# Side-chain swaps in a nanobody against a DNA-binding domain-containing protein

The starting design is a 125-residue nanobody that sits on a largely helical surface of its target, a DNA-binding domain-containing protein from Gammaproteobacteria. All structures and binding effects here are computed, not measured.

Target sequence: MGELKKLQKAFTEHLRNPDHVPVPAGLDERRMSVYSELIFNNVSSLLSDFFPVIKSIVSDDAWQSIVRNFFVSHESQTPYFMALSGEFVEYLAQAQLSADLPDYLTELAHYEWVELALFTMDEAQPDELAGDIGHLQLSLSPLAQPLVYNYPVHQISPDFQPTAPGDTPTYLLVCRIPDESVRFFELQPLAFHLLNDMHQTSGLVPADWLQEKADEFEVQEKDEFVRNGLALIQSFNQYRVFTDN

Starting nanobody: EVQLVESGGGVVQPGGSLRLSCAASGFTSRVLMMYWYRQAAGIERELIAYIFLGGETKYVDSVKGRFTISRDNSENTMYLQMNSLRAEDTGLYYCARKDITRNRNTNSRVLKRHWGQGTLVTVSS

Predicted complex (target, then binder):
Amino acid sequence: MGELKKLQKAFTEHLRNPDHVPVPAGLDERRMSVYSELIFNNVSSLLSDFFPVIKSIVSDDAWQSIVRNFFVSHESQTPYFMALSGEFVEYLAQAQLSADLPDYLTELAHYEWVELALFTMDEAQPDELAGDIGHLQLSLSPLAQPLVYNYPVHQISPDFQPTAPGDTPTYLLVCRIPDESVRFFELQPLAFHLLNDMHQTSGLVPADWLQEKADEFEVQEKDEFVRNGLALIQSFNQYRVFTDN
Amino acid sequence: EVQLVESGGGVVQPGGSLRLSCAASGFTSRVLMMYWYRQAAGIERELIAYIFLGGETKYVDSVKGRFTISRDNSENTMYLQMNSLRAEDTGLYYCARKDITRNRNTNSRVLKRHWGQGTLVTVSS
């Protein structure tokens, strides 16, 4: 590990500034190939731990090609491993990937990354709000995030690999709960839109939002519609996903 | 069996220094982050410092400039150097670590947090 870390640093410094930092002293082309391969294998091992579902689905050759193309194009320094994982997701989103790779690959990478990002995020858990919260102006905790995907990424595995987007979007809430585990909750479309509007507007009053939607959609039993939505909001309070304004 | 063991606590006068250690044993998982927390009597545990895999460090404002977190990878030990100690630094100090391992049998990834038992620091004249 110490020798590999030293080699990674020397190699990265050259790649970052090739006009002013020479290839490491005492290395020839053959030795540079050996050192480069050691560094690549370490990056591949890290990404395999960060993105194990992707690793389990793509062939070994495909995995090596994806990671090598990222490694060659990578401009950022690796001492921030969470930055490495985020940069990999951004790379997948922006790169021209082989047509042989699954269309869901970038969304699956984002899904795997967000769990790790929340697990390691430097934020305190908010306090659980007391009483009936449905009439408070609520915001989402920094540790809670509504998500939407075109693919059912939470179901993707070697045994389930969709070839097309689902008939409807996949809506999730991801949050870090008080025991510091990260949980994903599948959301119905209404629940997602409530939480997403809360997220994007820096807060809302759920009772008012639900009443407005009950009127807009001309629901048959508006009181029941609002009551059911408020019960759902109240049920998420146990995970400390809300802050009051 | 995985284990985190803190040591180095004790009694020190205001303005003094202590160095805490956290020794990890039995882990086969990759470490993501290591932490120091403290807990004063009657108060919830407070995060005070942490270190990422790869070396980046962070501190809360109340200890910034006085405390330094570091680790010795060859010994699998984390340290907290505490300088210019104050009475309000008195408390039980815990180390913690967040780990990742790959579950090749069932799901893709297991994320876990582990706590030590704590070591007492008392700052009094």

Numbering is sequential along each chain and follows no antibody scheme. All three binding loops take part. In CDR1, Arg30 pairs with target Asp49, while Leu32 lies against target Phe50 and Phe119. CDR2 meets the target loop carrying Tyr80 and Phe81. CDR3 spans helices around target Asp49 and Leu116 and reaches Glu180 on a strand.

Each design is compared with the parent sequence, meaning the best one so far.

## Design 1: p.Ile100Phe

Next to the parent sequence, the p.Ile100Phe variant is predicted to bind far worse. Ile100 in CDR3 rests against target Asp49 and Phe50, whereas phenylalanine leaves the nanobody without a reliable placement. The ring may be too bulky here.

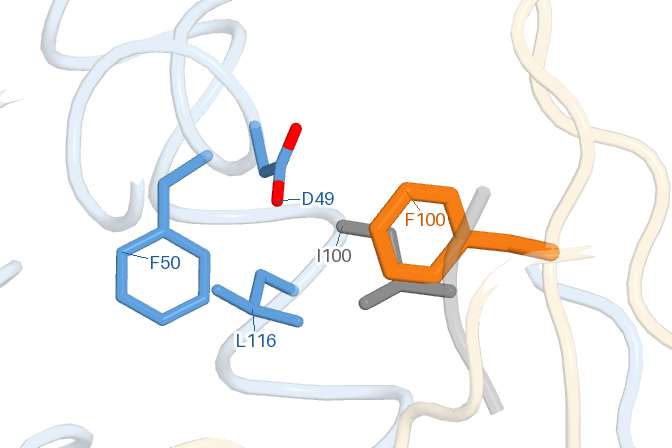
The p.Ile100Phe swap, with the old side chain gray, the new one orange, and target Asp49, Phe50 and Leu116 blue. In every panel, a dashed line is a polar contact in that particular model; the text follows the consensus of the predictions, so the two can differ.

## Design 2: p.Leu53Ile, p.Arg102Ile and p.Lys112Ser

Predicted affinity following p.Leu53Ile, p.Arg102Ile and p.Lys112Ser turns out higher. Nanobody position 102 keeps target Pro52 and trades Ser48 for Asp49. Position 53 goes from packing against target Phe81 to grazing Leu46, Phe81 and Met82, while position 112 still just brushes target Phe119. Isoleucine may suit the nonpolar proline ring, but no single swap can take the credit. All three carry forward.

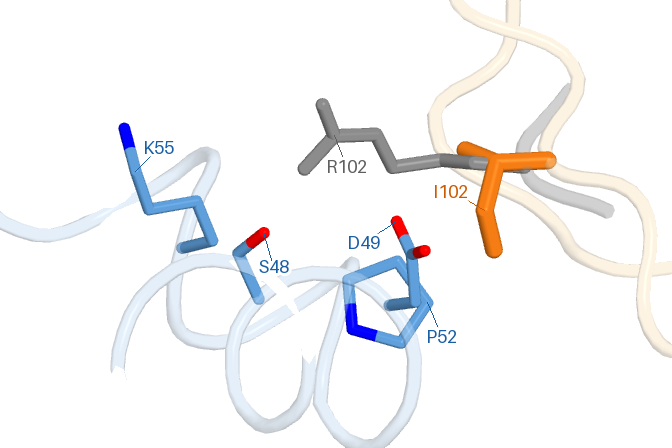
The p.Arg102Ile swap beside target Ser48, Asp49 and Pro52.

## Design 3: p.Leu111Trp

What p.Leu111Trp does is reduce predicted binding. Leu111 in CDR3 nestles against target Glu115, Leu116 and Phe119. Tryptophan keeps these partners and adds a hydrogen bond to Glu115, but nanobody Arg109 shifts its packing from target Leu116 to Glu112. The larger ring may cost more by disturbing neighbours than the bond repays.

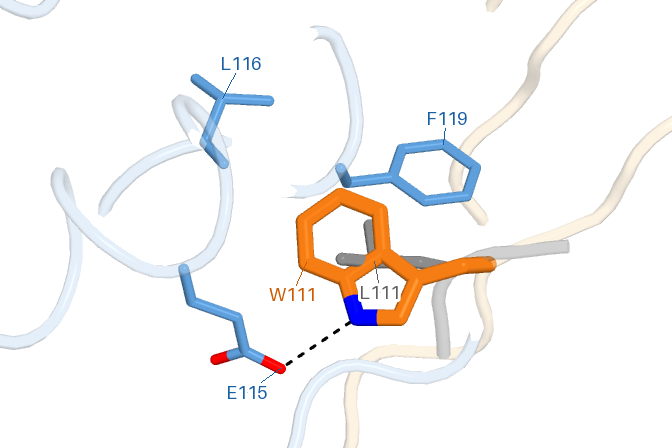
The p.Leu111Trp swap beside target Glu115, Leu116 and Phe119.

## Design 4: p.Leu111Lys

In the predictions, p.Leu111Lys appears to compromise binding severely. Leucine's packing against target Glu115, Leu116 and Phe119 gives way to an uncertain pose. Although Glu115 offers an opposite charge, burying lysine beside the two hydrophobic residues is probably costly.

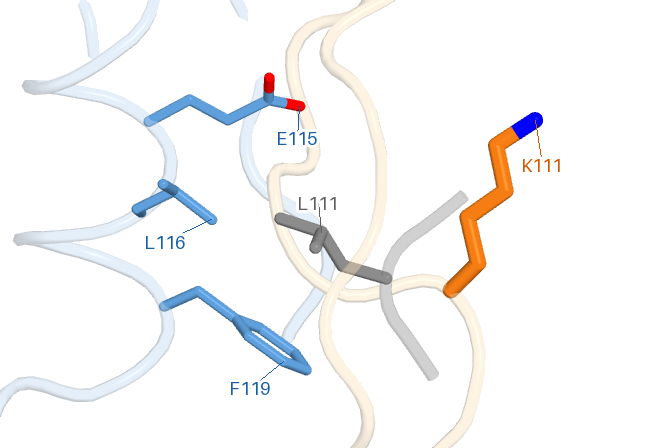
The p.Leu111Lys swap laid onto the parent's pose, with target Glu115, Leu116 and Phe119.

## Design 5: p.Ile102Arg, p.Asn107Gly and p.Leu111Phe

Modelling places p.Ile102Arg, p.Asn107Gly and p.Leu111Phe together far below the parent sequence. Arg102 keeps target Pro52 but loses Asp49, and Gly107 gives up asparagine's contact with target Ser56. Phe111 retains leucine's partners, yet nanobody Arg109 again leaves target Leu116. That echo of tryptophan suggests crowding, though any of the swaps could contribute.

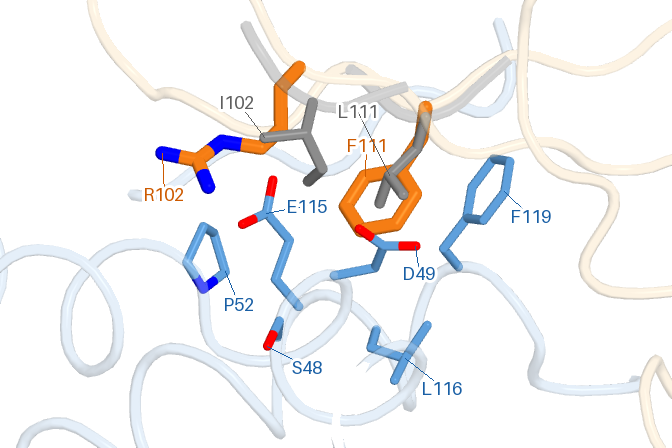
The p.Leu111Phe and p.Ile102Arg swaps with target Asp49, Pro52, Glu115, Leu116 and Phe119.

## Design 6: p.Arg30Glu, p.Gly55Trp and p.Arg104His

The computed effect of p.Arg30Glu, p.Gly55Trp and p.Arg104His on binding is strongly unfavorable. In the parent sequence, both arginines form salt bridges with target Asp49, and Gly55 skims target Tyr80. The variant cannot be placed with confidence. Removing positive charges and setting an acid beside Asp49 plausibly hurts, as might tryptophan's bulk.

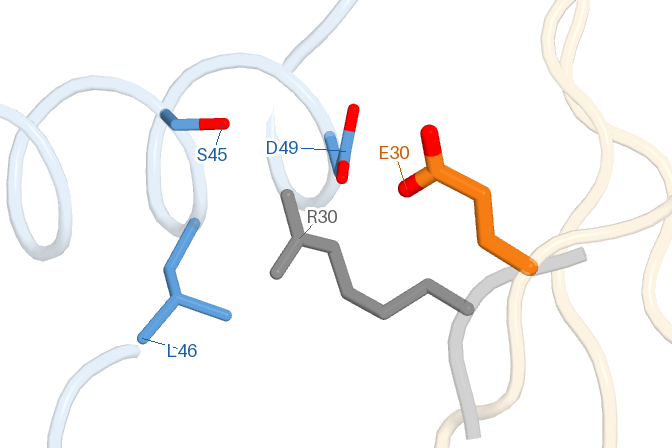
The p.Arg30Glu swap beside target Ser45, Leu46 and Asp49.

## Design 7: p.Tyr50Pro, p.Arg104Ser and p.Leu111Glu

Compared with the parent sequence, the variant with p.Tyr50Pro, p.Arg104Ser and p.Leu111Glu is expected to bind far worse. It replaces a tyrosine that lightly touches target Asp122, removes an arginine paired with target Asp49, and puts an acid near target Glu115. No dependable pose emerges. Charge repulsion and backbone strain from proline are both possible causes.

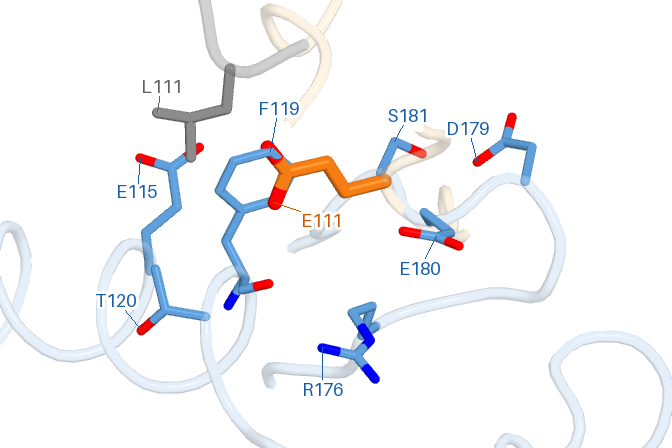
The p.Leu111Glu swap laid onto the parent's pose, with target Glu115, Phe119, Arg176 and Glu180.

## Design 8: p.Arg109Leu

Modelled affinity after p.Arg109Leu comes out far lower. Arg109 in CDR3 hydrogen-bonds to the backbone of target Phe50 and Glu112, lies against Pro52 and Leu116, and forms a salt bridge with Glu115. Leucine's side chain can supply none of the polar interactions, which probably explains why no convincing complex is found.

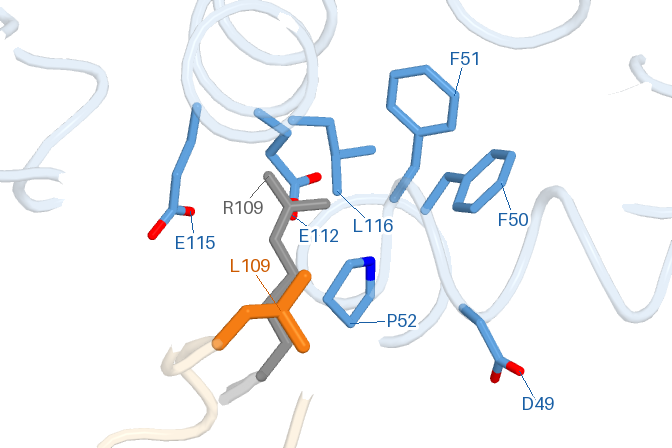
The p.Arg109Leu swap laid onto the parent's pose, with target Phe50, Pro52, Glu112, Glu115 and Leu116.

## Design 9: p.Ile100Leu, p.Ile102Arg and p.Asn107Phe

Together, p.Ile100Leu, p.Ile102Arg and p.Asn107Phe sharply reduce predicted binding. Leu100 presses on target Asp49, which the parent's Ile100 only grazes. Arg102 gains a salt bridge to Asp49 but loses target Pro52, and Phe107 keeps target Ser56 while adding Pro158. These mostly look like gains, so the contacts do not explain the drop.

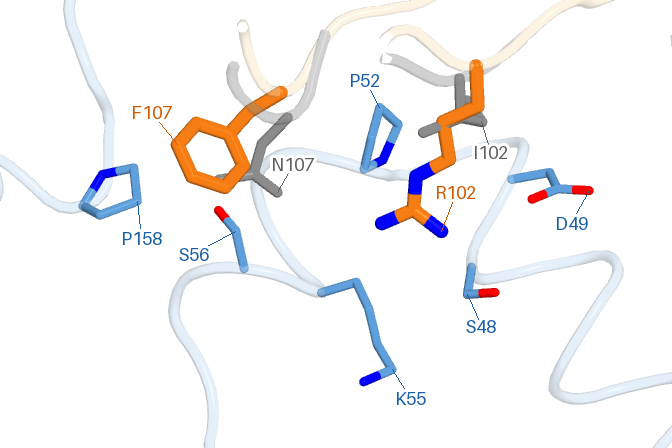
The p.Asn107Phe and p.Ile102Arg swaps with target Asp49, Pro52, Ser56 and Pro158.

## Design 10: p.Arg30Met

As modelled, p.Arg30Met appears to weaken binding. Methionine preserves arginine's packing against target Leu46 but loses the hydrogen bond to Ser45 and the salt bridge to Asp49. Nanobody Ile102 and Arg109 also slip off target Pro52. A nonpolar chain alone seems insufficient here.

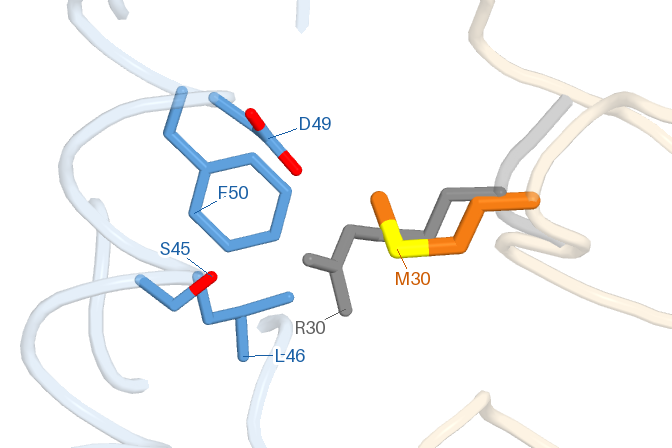
The p.Arg30Met swap beside target Ser45, Leu46, Asp49 and Phe50.

## Design 11: p.Phe52Glu

The prediction for p.Phe52Glu places it far above the parent sequence. Phe52 in CDR2 leans on target Met82. Glutamate instead lies against target Tyr80 and Phe81 and hydrogen-bonds to the backbone of Phe81 and Met82. Nanobody Leu32 and Ile53 now pack against Met82, and Glu56 reaches target Pro79.

A loop with hydrophobic side chains can still expose backbone NH groups, and a carboxylate probably satisfies them as a phenyl ring cannot. The swap carries forward.

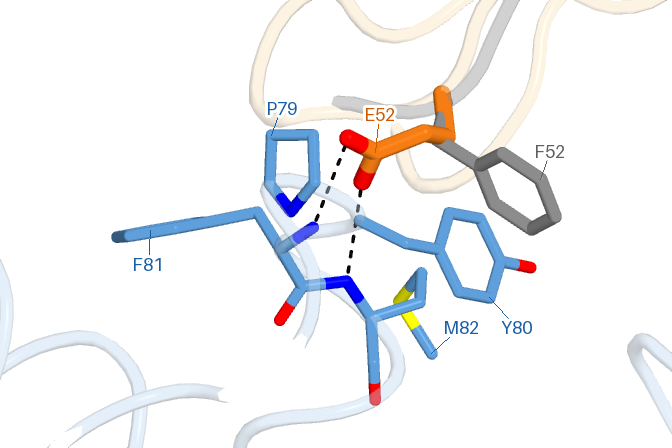
The p.Phe52Glu swap beside target Pro79, Tyr80, Phe81 and Met82.

## Design 12: p.Arg113Leu

The predicted effect of p.Arg113Leu on binding is favorable. Arg113 in CDR3 both packs against target Glu180 and forms a salt bridge with it, while leucine keeps only the packing. The contacts do not explain the gain, though the bridge may be dispensable because nanobody Lys98 also pairs with Glu180. Leu113 joins the parent sequence.

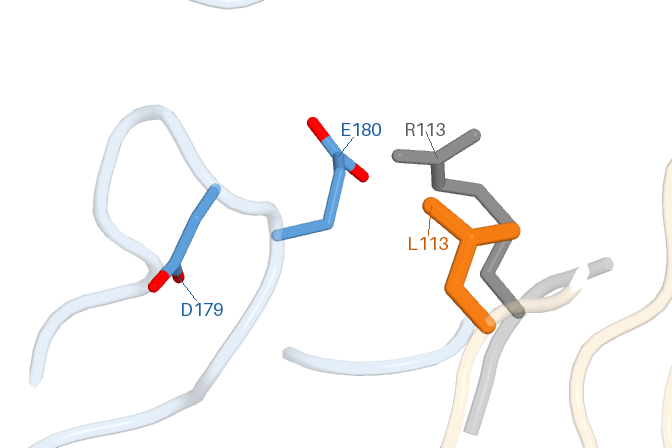
The p.Arg113Leu swap beside target Asp179 and Glu180.

## Design 13: p.Lys98Phe

Next to the parent sequence, p.Lys98Phe is predicted to bind much more weakly. Despite sitting near the like charge of target Arg176, Lys98 pairs with Glu180 and hydrogen-bonds to the Phe119 backbone. Phenylalanine trades those bonds for packing against target Leu116, Phe119 and Thr120. Nanobody Leu32, Met33 and Tyr50 also lose target Phe119, Thr120 and Asp122, respectively, suggesting that lysine helps align the interface.

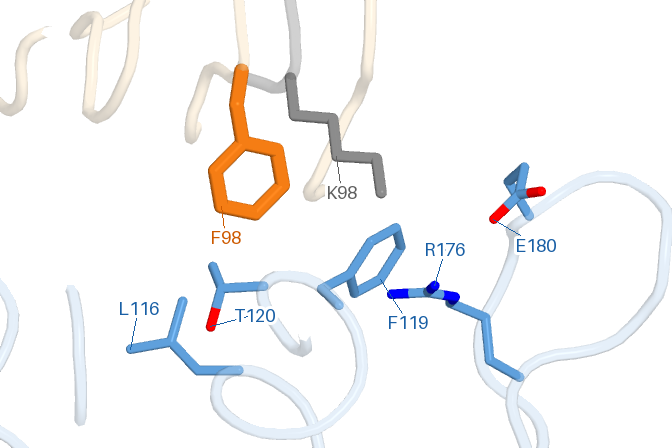
The p.Lys98Phe swap with target Leu116, Phe119, Thr120, Arg176 and Glu180.

## Design 14: p.Arg30Met

Computed affinity following p.Arg30Met, now in the updated parent sequence, turns out lower. Methionine touches target Leu46 and Asp49 but again lacks arginine's bonds to Ser45 and Asp49. Seeing this in two backgrounds strengthens the case that those bonds matter.

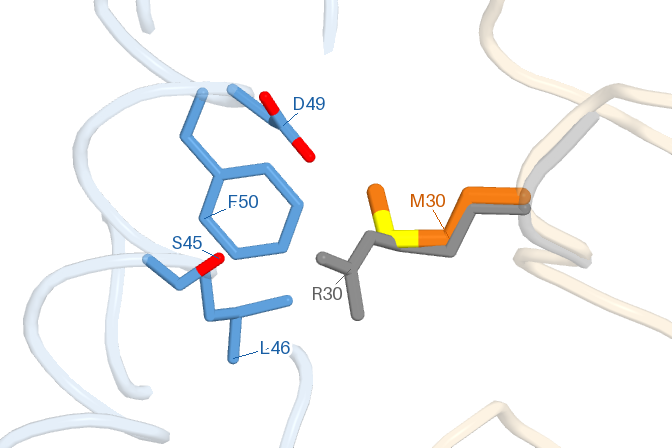
The p.Arg30Met swap with target Ser45, Leu46, Asp49 and Phe50.

## The final design

Design 12 is the best overall and is predicted to bind far better than the start. It carries p.Phe52Glu, p.Leu53Ile, p.Arg102Ile, p.Lys112Ser and p.Arg113Leu. Its interface is confidently modelled, although Glu52 here shows only its packing, so the backbone bonds are less certain.

Final nanobody: EVQLVESGGGVVQPGGSLRLSCAASGFTSRVLMMYWYRQAAGIERELIAYIEIGGETKYVDSVKGRFTISRDNSENTMYLQMNSLRAEDTGLYYCARKDITINRNTNSRVLSLHWGQGTLVTVSS

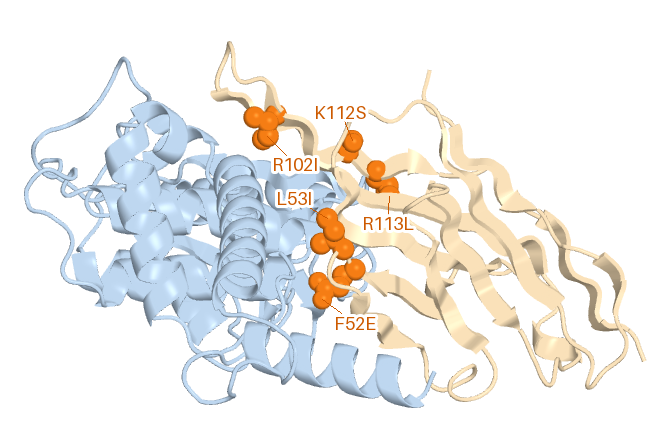
The final complex, with the target pale blue, the nanobody pale orange, and changed side chains as orange spheres.

## What this target wants

The predictions favor positive anchors on the binder: Arg30 for target Ser45 and Asp49, Lys98 for target Glu180 and the Phe119 backbone, and Arg109 for target Glu115 and nearby backbone. They also favor glutamate at binder position 52, facing the target loop from Tyr80 to Met82.

Between these anchors, medium-sized aliphatic side chains fare best: Ile100, Leu111, Leu113 and, less certainly, Ile102, which is never tested alone. The predictions argue against making the positive anchors hydrophobic, putting phenylalanine at 100, or adding bulk or charge at 111.